# Reading edits to a minibinder against L-dopachrome isomerase

The target is L-dopachrome isomerase from Aphidomorpha.

Target sequence: MPILQIDSNLSKSNVPKDFRVKTCELMADIFKSPINFCVVHMNMEQDMYWYGLVSPCILGTLKIIDSSGIISPKQNIGHAEILVKHISDNLKIPNNNISISFVEQDAENVTIFNTTVSNFLQNKNSILQ

Starting binder sequence: SDEETYEQAHKEFRKIDRQLVAGKISMEEFLKLLVKIIRKYMKMDPAVSKRAVKLLKEFYALYKEQGKQQGISEEFFKKLEN

Here is the predicted structure of the unmutated complex.
């Protein structure tokens, strides 16, 4: 379940109507997740100061449970290229004004439905035996 | 190879996943297609298909619970999983 929080001083009107859907689809492809379990959280019109910048900026936080080794220093280079270009192209913000943190989560520490992801996925490999 | 099988399985899943979210197929039809894909990869040599089957079963578990929340009956899942 990839979760991308975007914090920005851009106004809400600068976010294309399809940006959230396109971003969920992109994260589903990159992180091999079902589209319906991808989350985009837009936090626009925030009081943000990025030293040395006078134009709109983005601080991204990508939280993901990495059960298959998708988050690594080497792979994150490729993820950064794809995600930053996507955000830059759609929100019209220069690459220099975008910073994304990759935060690996433990399945034991994230909820889904009414339980933890770890507990939910326990014994799911026995289905269709 | 294991990696080729894993990527192919994800690609097949993504095709039906996009059809579901676009409203081109129902959740019930999607679940039937997903089980069919899972069973196809389960028939392959486990040395090649183990990661793919694990991935697809995890996706099935997630969408099954979403389907339950949408009102799909337990009887449907019993029949589908048998």
């Amino acid at each position: 379940m990839p979760i991308l929080q975007i914090d920005s001083n851009l106004s809400k009107s600068n976010v294309p109507k399809d940006f959230r859907v396109k971003t969920c689809e992109l994260m589903a492809d990159i992180f091999k997740s079902p589209i319906n379990f991808c989350v985009v959280h837009m936090n626009m019109e925030q009081d943000m100061y990025w030293y040395g910048l006078v134009s709109p900026c983005i601080l991204g936080t990508l939280k993901i449970i990495d059960s298959s080794g998708i988050i690594s220093p080497k792979q994150n280079i490729g993820h950064a290229e794809i995600l930053v270009k996507h955000i830059s192209d759609n929100l019209k913000i220069p690459n220099n004004n975008i910073s994304i943190s990759f935060v690996e989560q433990d399945a034991e520490n994230v909820t889904i439905f009414n339980t933890t992801v770890s507990n939910f996925l326990q014994n799911k490999n026995s289905i269709l035996q | 190879s294991d990696e080729e099988t894993y990527e192919q399985a994800h690609k097949e899943f993504r095709k039906i996943d996009r059809q579901l979210v676009a409203g081109k197929i129902s959740m019930e039809e999607f679940l039937k297609l997903l089980v069919k894909i899972i069973r196809k990869y389960m028939k392959m040599d486990p040395a090649v298909s183990k990661r793919a089957v694990k991935l697809l079963k995890e996706f099935y578990a997630l969408y099954k619970e979403q389907g339950k929340q949408q009102g799909i009956s337990e009887e449907f899942f019993k029949k589908l999983e048998n």

Every verdict on binding here is computed from the interface of a predicted structure, so neither structures nor outcomes are measured.

## L62D

The binder's L62, on helix 3, rests against target P34, F37 and F120. What happens when it becomes aspartate?

Prediction: The effect is strongly negative, and the starting design remains the baseline. The candidate cannot be placed reliably on the target, probably because burying a charge among nonpolar rings is costly.

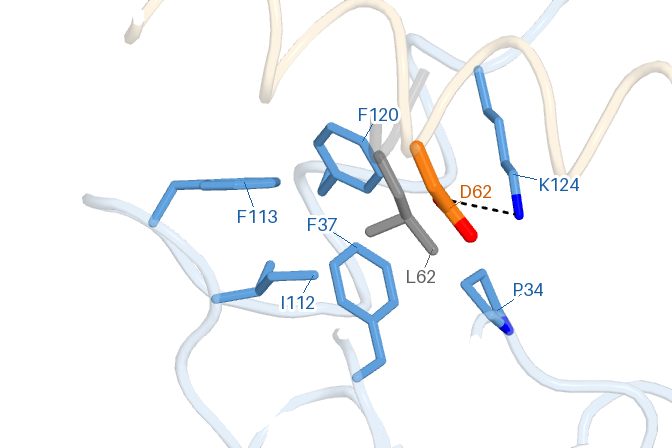
L62D beside target P34, F37, F113 and F120, with the old side chain gray, the new one orange and target residues blue. These views use one predicted model apiece and draw its polar contacts as dashes; a bond that most other predictions lack is treated as absent in the text.

## Y6F

On binder helix 1, Y6 touches target K32. Does removing its hydroxyl to leave phenylalanine matter?

Prediction: Binding is about unchanged, and the baseline stays. F6 keeps K32 and reaches target S68 and I70, while binder R51 gains a hydrogen bond to the S68 backbone. Binder R14 loses target I35, which may offset those gains.

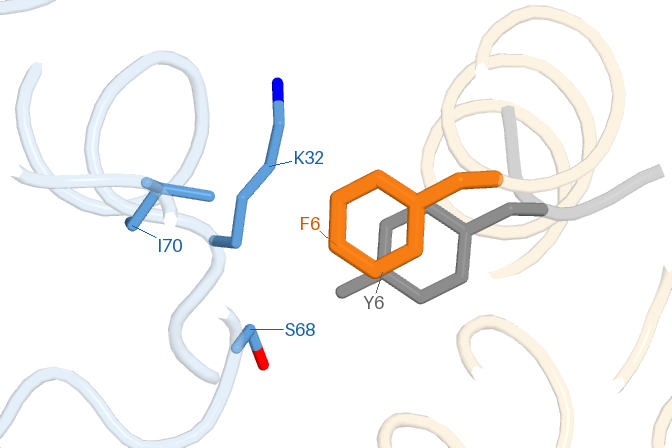
Y6F with target K32, S68 and I70.

## F59H

F59 on binder helix 3 lies along target K32, S33 and P34. How does histidine's smaller, polar ring compare?

Prediction: This candidate is a better predicted binder and becomes the baseline. H59 keeps S33 and P34 and hydrogen-bonds to the K32 backbone, while binder K57 settles against target I127. A ring with polar atoms seems to suit this partly polar loop.

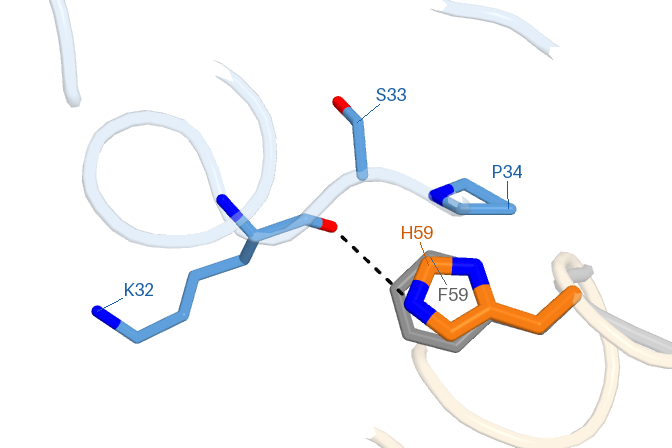
F59H alongside target K32, S33 and P34.

## D17M

The binder's D17, on helix 1, touches target I35 and hydrogen-bonds to its backbone. What follows from putting methionine there?

Prediction: The result is a far poorer predicted binder, so D17 stays. M17 touches target P34 and I35 without the hydrogen bond, binder V21 loses I35, and binder Y63 loses target F37. Nonpolar contact apparently cannot replace the bond to the backbone.

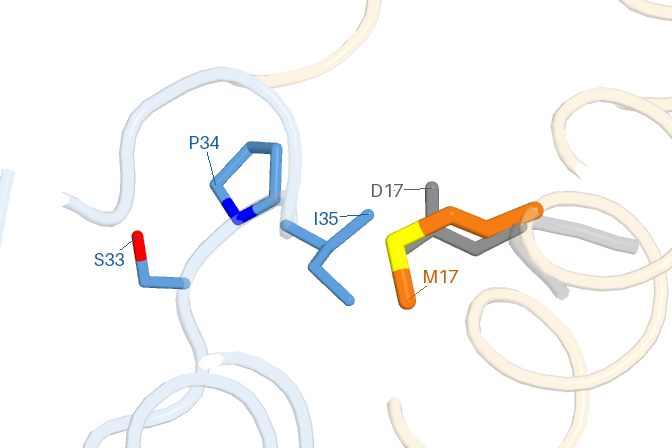
D17M near target S33, P34 and I35.

## D17F and L62W

Binder D17 bonds to the target's I35 backbone, and binder L62 meets target P34, F37 and F120. How do phenylalanine at 17 and tryptophan at 62 fare?

Prediction: Together they have a large negative effect, and neither is kept. No dependable bound arrangement emerges. The missing hydrogen bond, crowding by tryptophan, or both could be responsible.

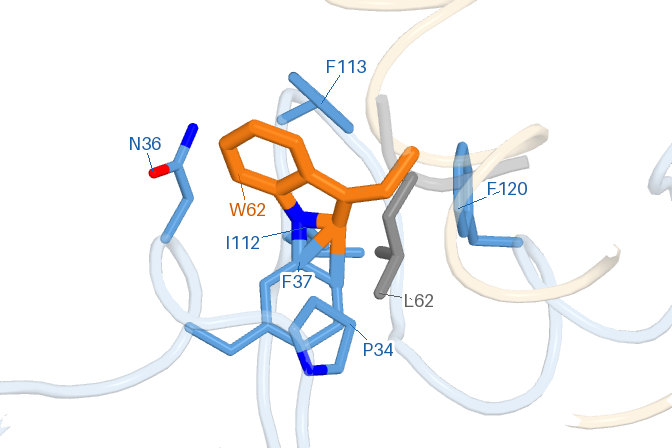
L62W among target P34, N36, F37, I112, F113 and F120.

## R18V and Q69I

R18 on binder helix 1 forms salt bridges with target E25 and D29, while Q69 on binder helix 3 touches target F113. What if they become valine and isoleucine, respectively?

Prediction: The net effect is neutral, leaving the baseline as it is. V18 only grazes target I35, and I69 still meets F113. The salt bridges may be worth little because water competes for them, though the edits could also offset each other.

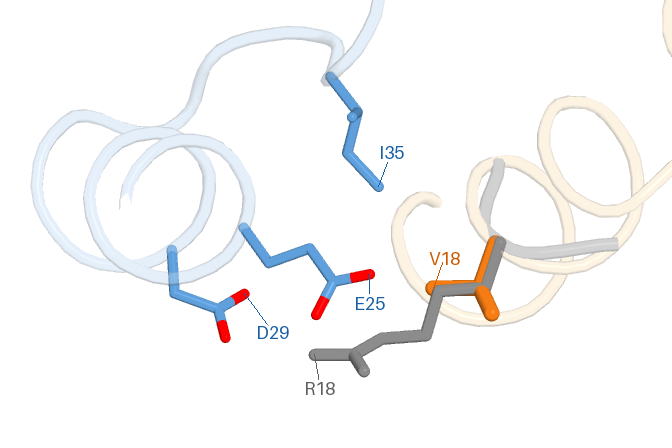
R18V with target E25, D29 and I35.

## D17L and E65A

Leucine replaces binder D17, partner of the target's I35 backbone, and alanine replaces E65, which lies on binder helix 3 against target F113 and F120. Where does that leave the candidate?

Prediction: It is a much poorer predicted binder and is set aside. Its position on the target is uncertain. Losing the D17 bond could suffice, so alanine's share is unknown.

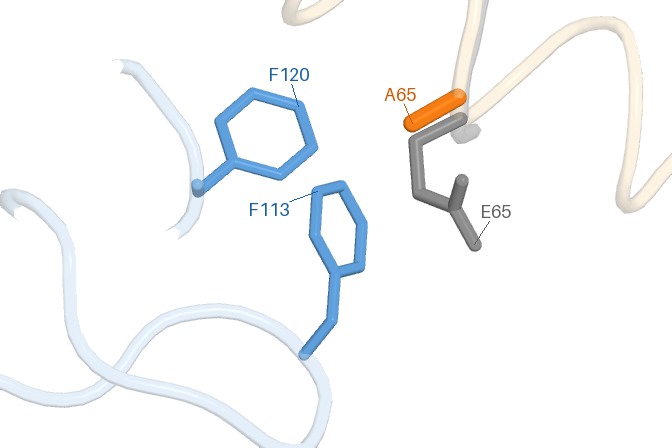
E65A facing target F113 and F120.

## E65D

Aspartate keeps the charge of binder E65 but is one carbon shorter. How does that play beside target F113 and F120?

Prediction: The effect is negative, and E65 stays. D65 still touches both rings, but binder Q69 loses F113. Glutamate's longer stem probably covers the aromatic surface better while holding the charge farther away.

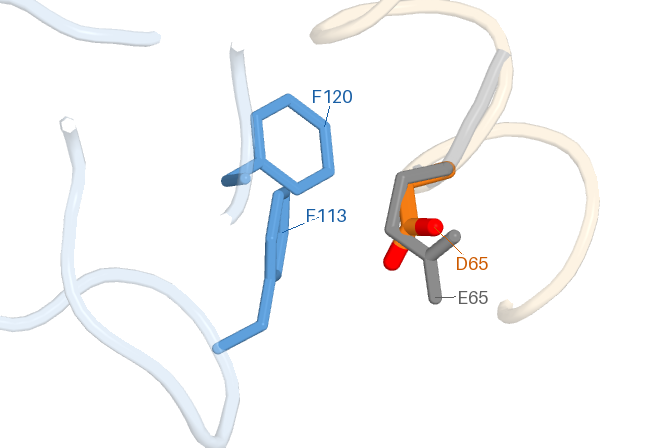
E65D next to target F113 and F120.

## Q66N

Q66 on binder helix 3 hydrogen-bonds to target N36 and touches target F37. What does shortening it to asparagine do?

Prediction: Little changes overall, and the baseline holds. N66 keeps F37 without the hydrogen bond, and target F113 gains contact with binder L62 while losing binder Q69. The bond to N36 appears dispensable.

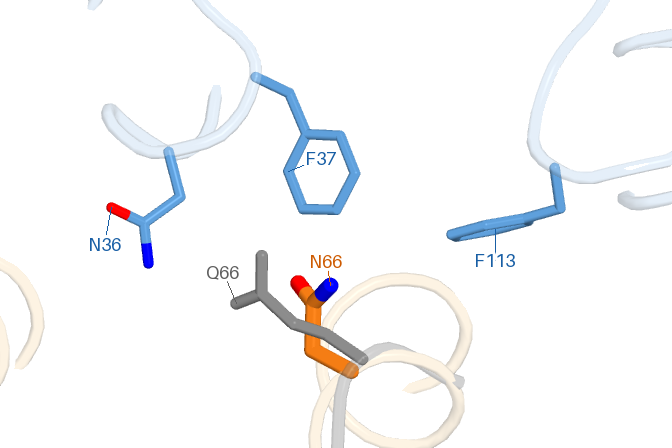
Q66N with target N36, F37 and F113.

## D17W and E65I

Binder D17 holds the target's I35 backbone, and binder E65 leans on target F113 and F120. What comes of tryptophan at 17 with isoleucine at 65?

Prediction: The effect is sharply negative, and both edits are dropped. The candidate finds no convincing fit. Tryptophan cannot accept a hydrogen bond as aspartate does, a plausible cause, although isoleucine may contribute.

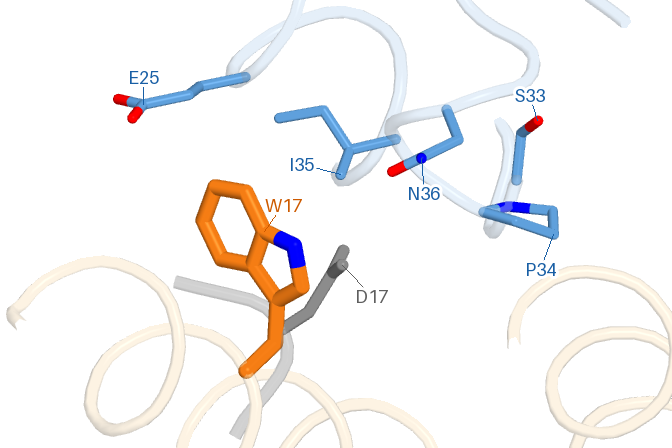
D17W amid target E25, S33, P34, I35 and N36.

## Y6F and A61L

Binder Y6 touches target K32, and A61 on binder helix 3 meets target F120 and K124. How does phenylalanine at 6 combine with leucine at 61?

Prediction: The pair makes a better predicted binder, and both edits enter the baseline. F6 again adds target S68 and I70, and L61 adds target I127. Binder H10 and R51 gain hydrogen bonds to the backbones of target A28 and S68, respectively. Since Y6F alone is neutral on an earlier baseline, the gain probably depends on leucine filling nonpolar space that alanine leaves open.

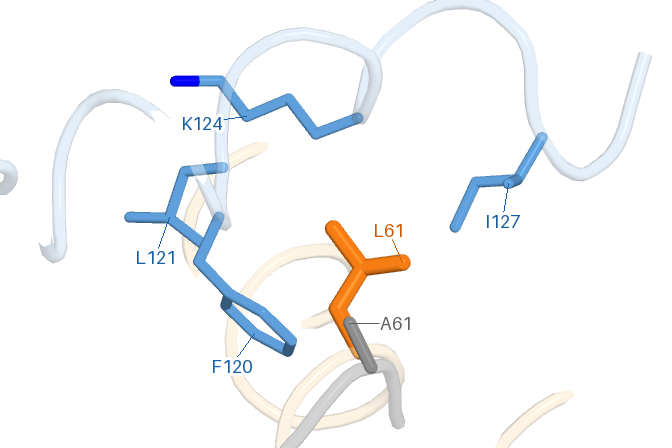
A61L beside target F120, L121, K124 and I127.

## F13N and M42F

F13 on binder helix 1 rests on target P34, and M42 on binder helix 2 touches target L128 and Q129. What if they become asparagine and phenylalanine, respectively?

Prediction: This is a poorer predicted binder, and the baseline is unchanged. N13 has no lasting target contact and F42 keeps only Q129. Either lost nonpolar contact could explain the drop, which comes despite new hydrogen bonds elsewhere.

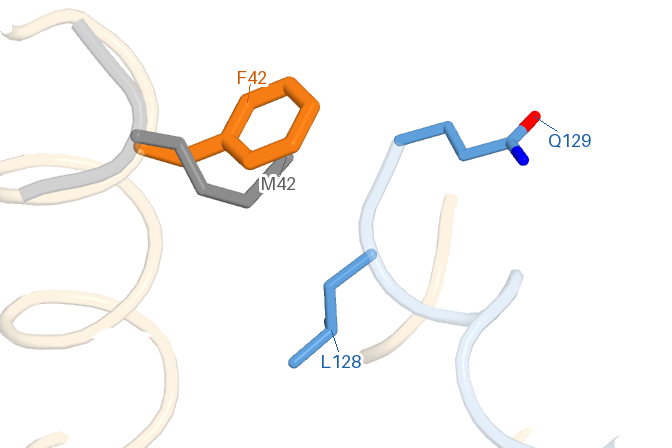
M42F near target L128 and Q129.

## D17A and E65L

Alanine takes the place of binder D17 at target I35, and leucine that of binder E65 at target F113 and F120. How does the complex respond?

Prediction: A large negative effect rules out the pair, and no trustworthy complex forms. With small and bulky replacements faring alike, the missing D17 carboxylate is the common suspect, though leucine's part is not isolated.

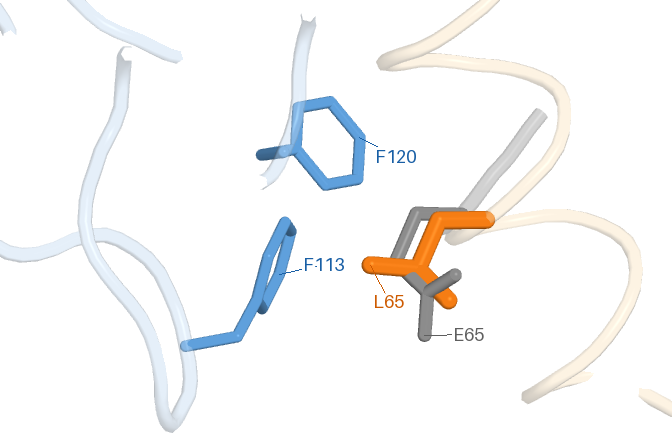
E65L with target F113 and F120.

## H10N

H10 on binder helix 1 bonds to the target's A28 backbone and touches target D29, K32 and S33. What difference does asparagine make?

Prediction: The candidate is about level with the baseline, which keeps H10. N10 touches only K32, but binder R14 now hydrogen-bonds to the A28 and S33 backbones, perhaps compensating.

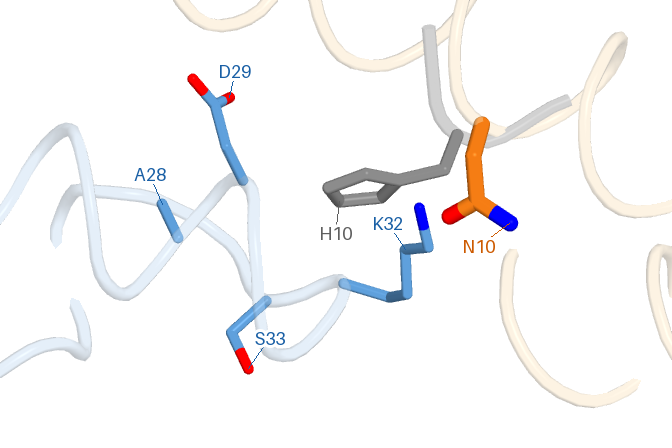
H10N beside target A28, D29, K32 and S33.

## K54S and I72V

K54 on binder helix 3 bonds to the target's S67 backbone and touches target K124, while I72, in a binder loop, makes no consistent target contact. What do serine at 54 and valine at 72 bring?

Prediction: The effect is positive, and both are carried forward. S54 hydrogen-bonds to K124, and V72 remains without a regular partner. Binder V21, K57 and L61 gain contact with target I35, K124 and L121, respectively. Removing a positive charge beside K124 may relieve repulsion, but neither edit is tested alone.

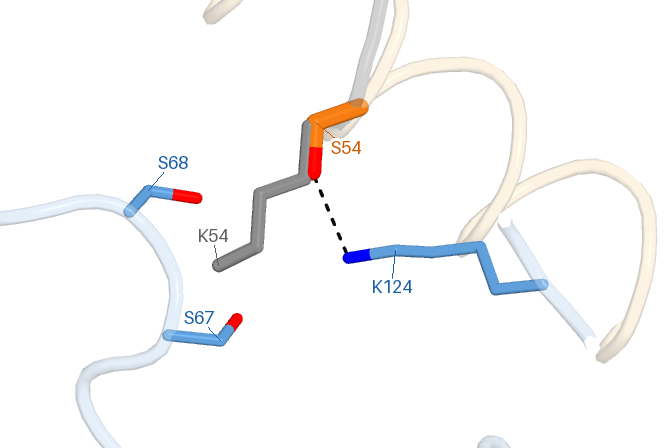
K54S with target S67, S68 and K124.

## Q66V

In this baseline, binder Q66 engages the target through its hydrogen bond to N36. How does nonpolar valine compare?

Prediction: Binding comes out much the same, so Q66 stays. V66 meets target F37 and F113, while binder Y63 takes up a hydrogen bond to N36. These gains may balance reduced contact with target I35.

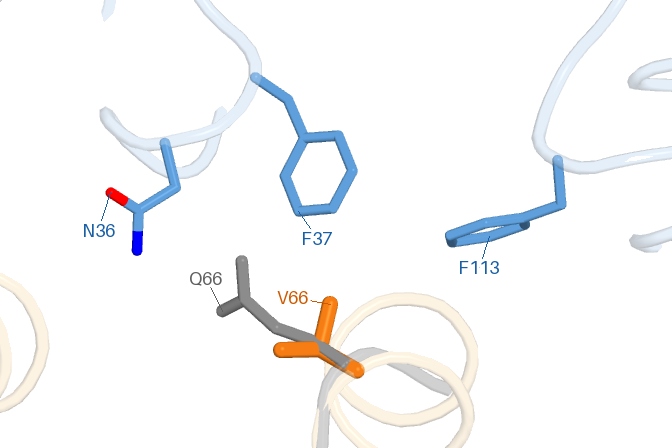
Q66V among target N36, F37 and F113.

## H10E and H59I

Binder H10 bonds to the target's A28 backbone and touches target K32 and S33. Binder H59, now without its earlier hydrogen bond, lies against target S33 and P34. What happens with glutamate at 10 and isoleucine at 59?

Prediction: The outcome is negative, and both histidines stay. E10 keeps only K32, and I59 merely brushes K32 and P34. Salt bridges from binder E7 to target K32 and binder R14 to target E25 also disappear. An acid near target D29, the loss of a flat ring at 59, or both may be to blame.

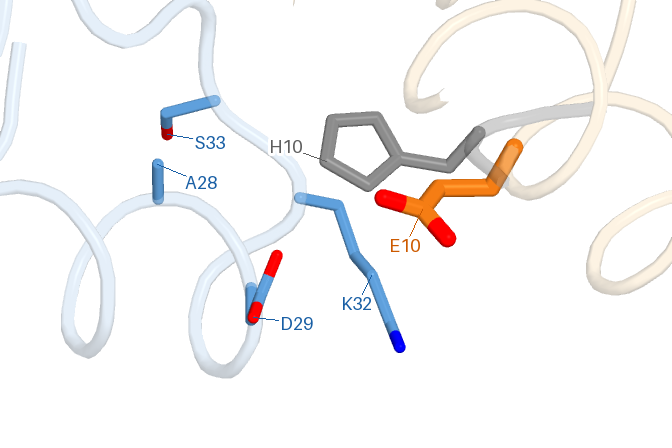
H10E near target A28, D29, K32 and S33.

## The resulting design and what the target wants

The best design carries Y6F, K54S, F59H, A61L and I72V. It is a far better predicted binder than the start, and its interface is modelled with confidence.

Final binder sequence: SDEETFEQAHKEFRKIDRQLVAGKISMEEFLKLLVKIIRKYMKMDPAVSKRAVSLLKEHYLLYKEQGKQQGVSEEFFKKLEN

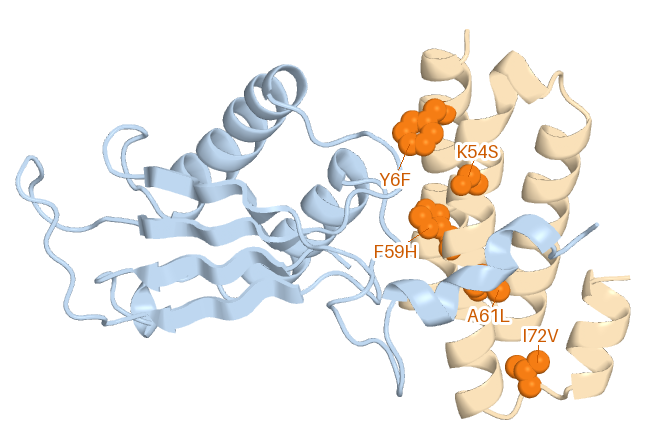
The whole final complex, with the target pale blue, the binder pale orange and side chains that differ from the start as orange spheres.

Above all, the predictions favor aspartate at binder position 17, bonded to the target's I35 backbone, and leucine at 62, against target P34, F37 and F120. Around these they prefer histidine at 59 beside target S33 and P34, leucine at 61 reaching target L121 and I127, and glutamate over aspartate at 65. Paired edits lend weaker support to serine at 54 near target K124, and to keeping binder F13 and M42 against target P34 and L128.

Binder positions 6 and 66 look more tolerant, as do 18 and 69 when changed together, and position 10 accepts asparagine. The predictions argue against nonpolar replacements at 17, a buried acid at 62, and the combination of glutamate at 10 with isoleucine at 59.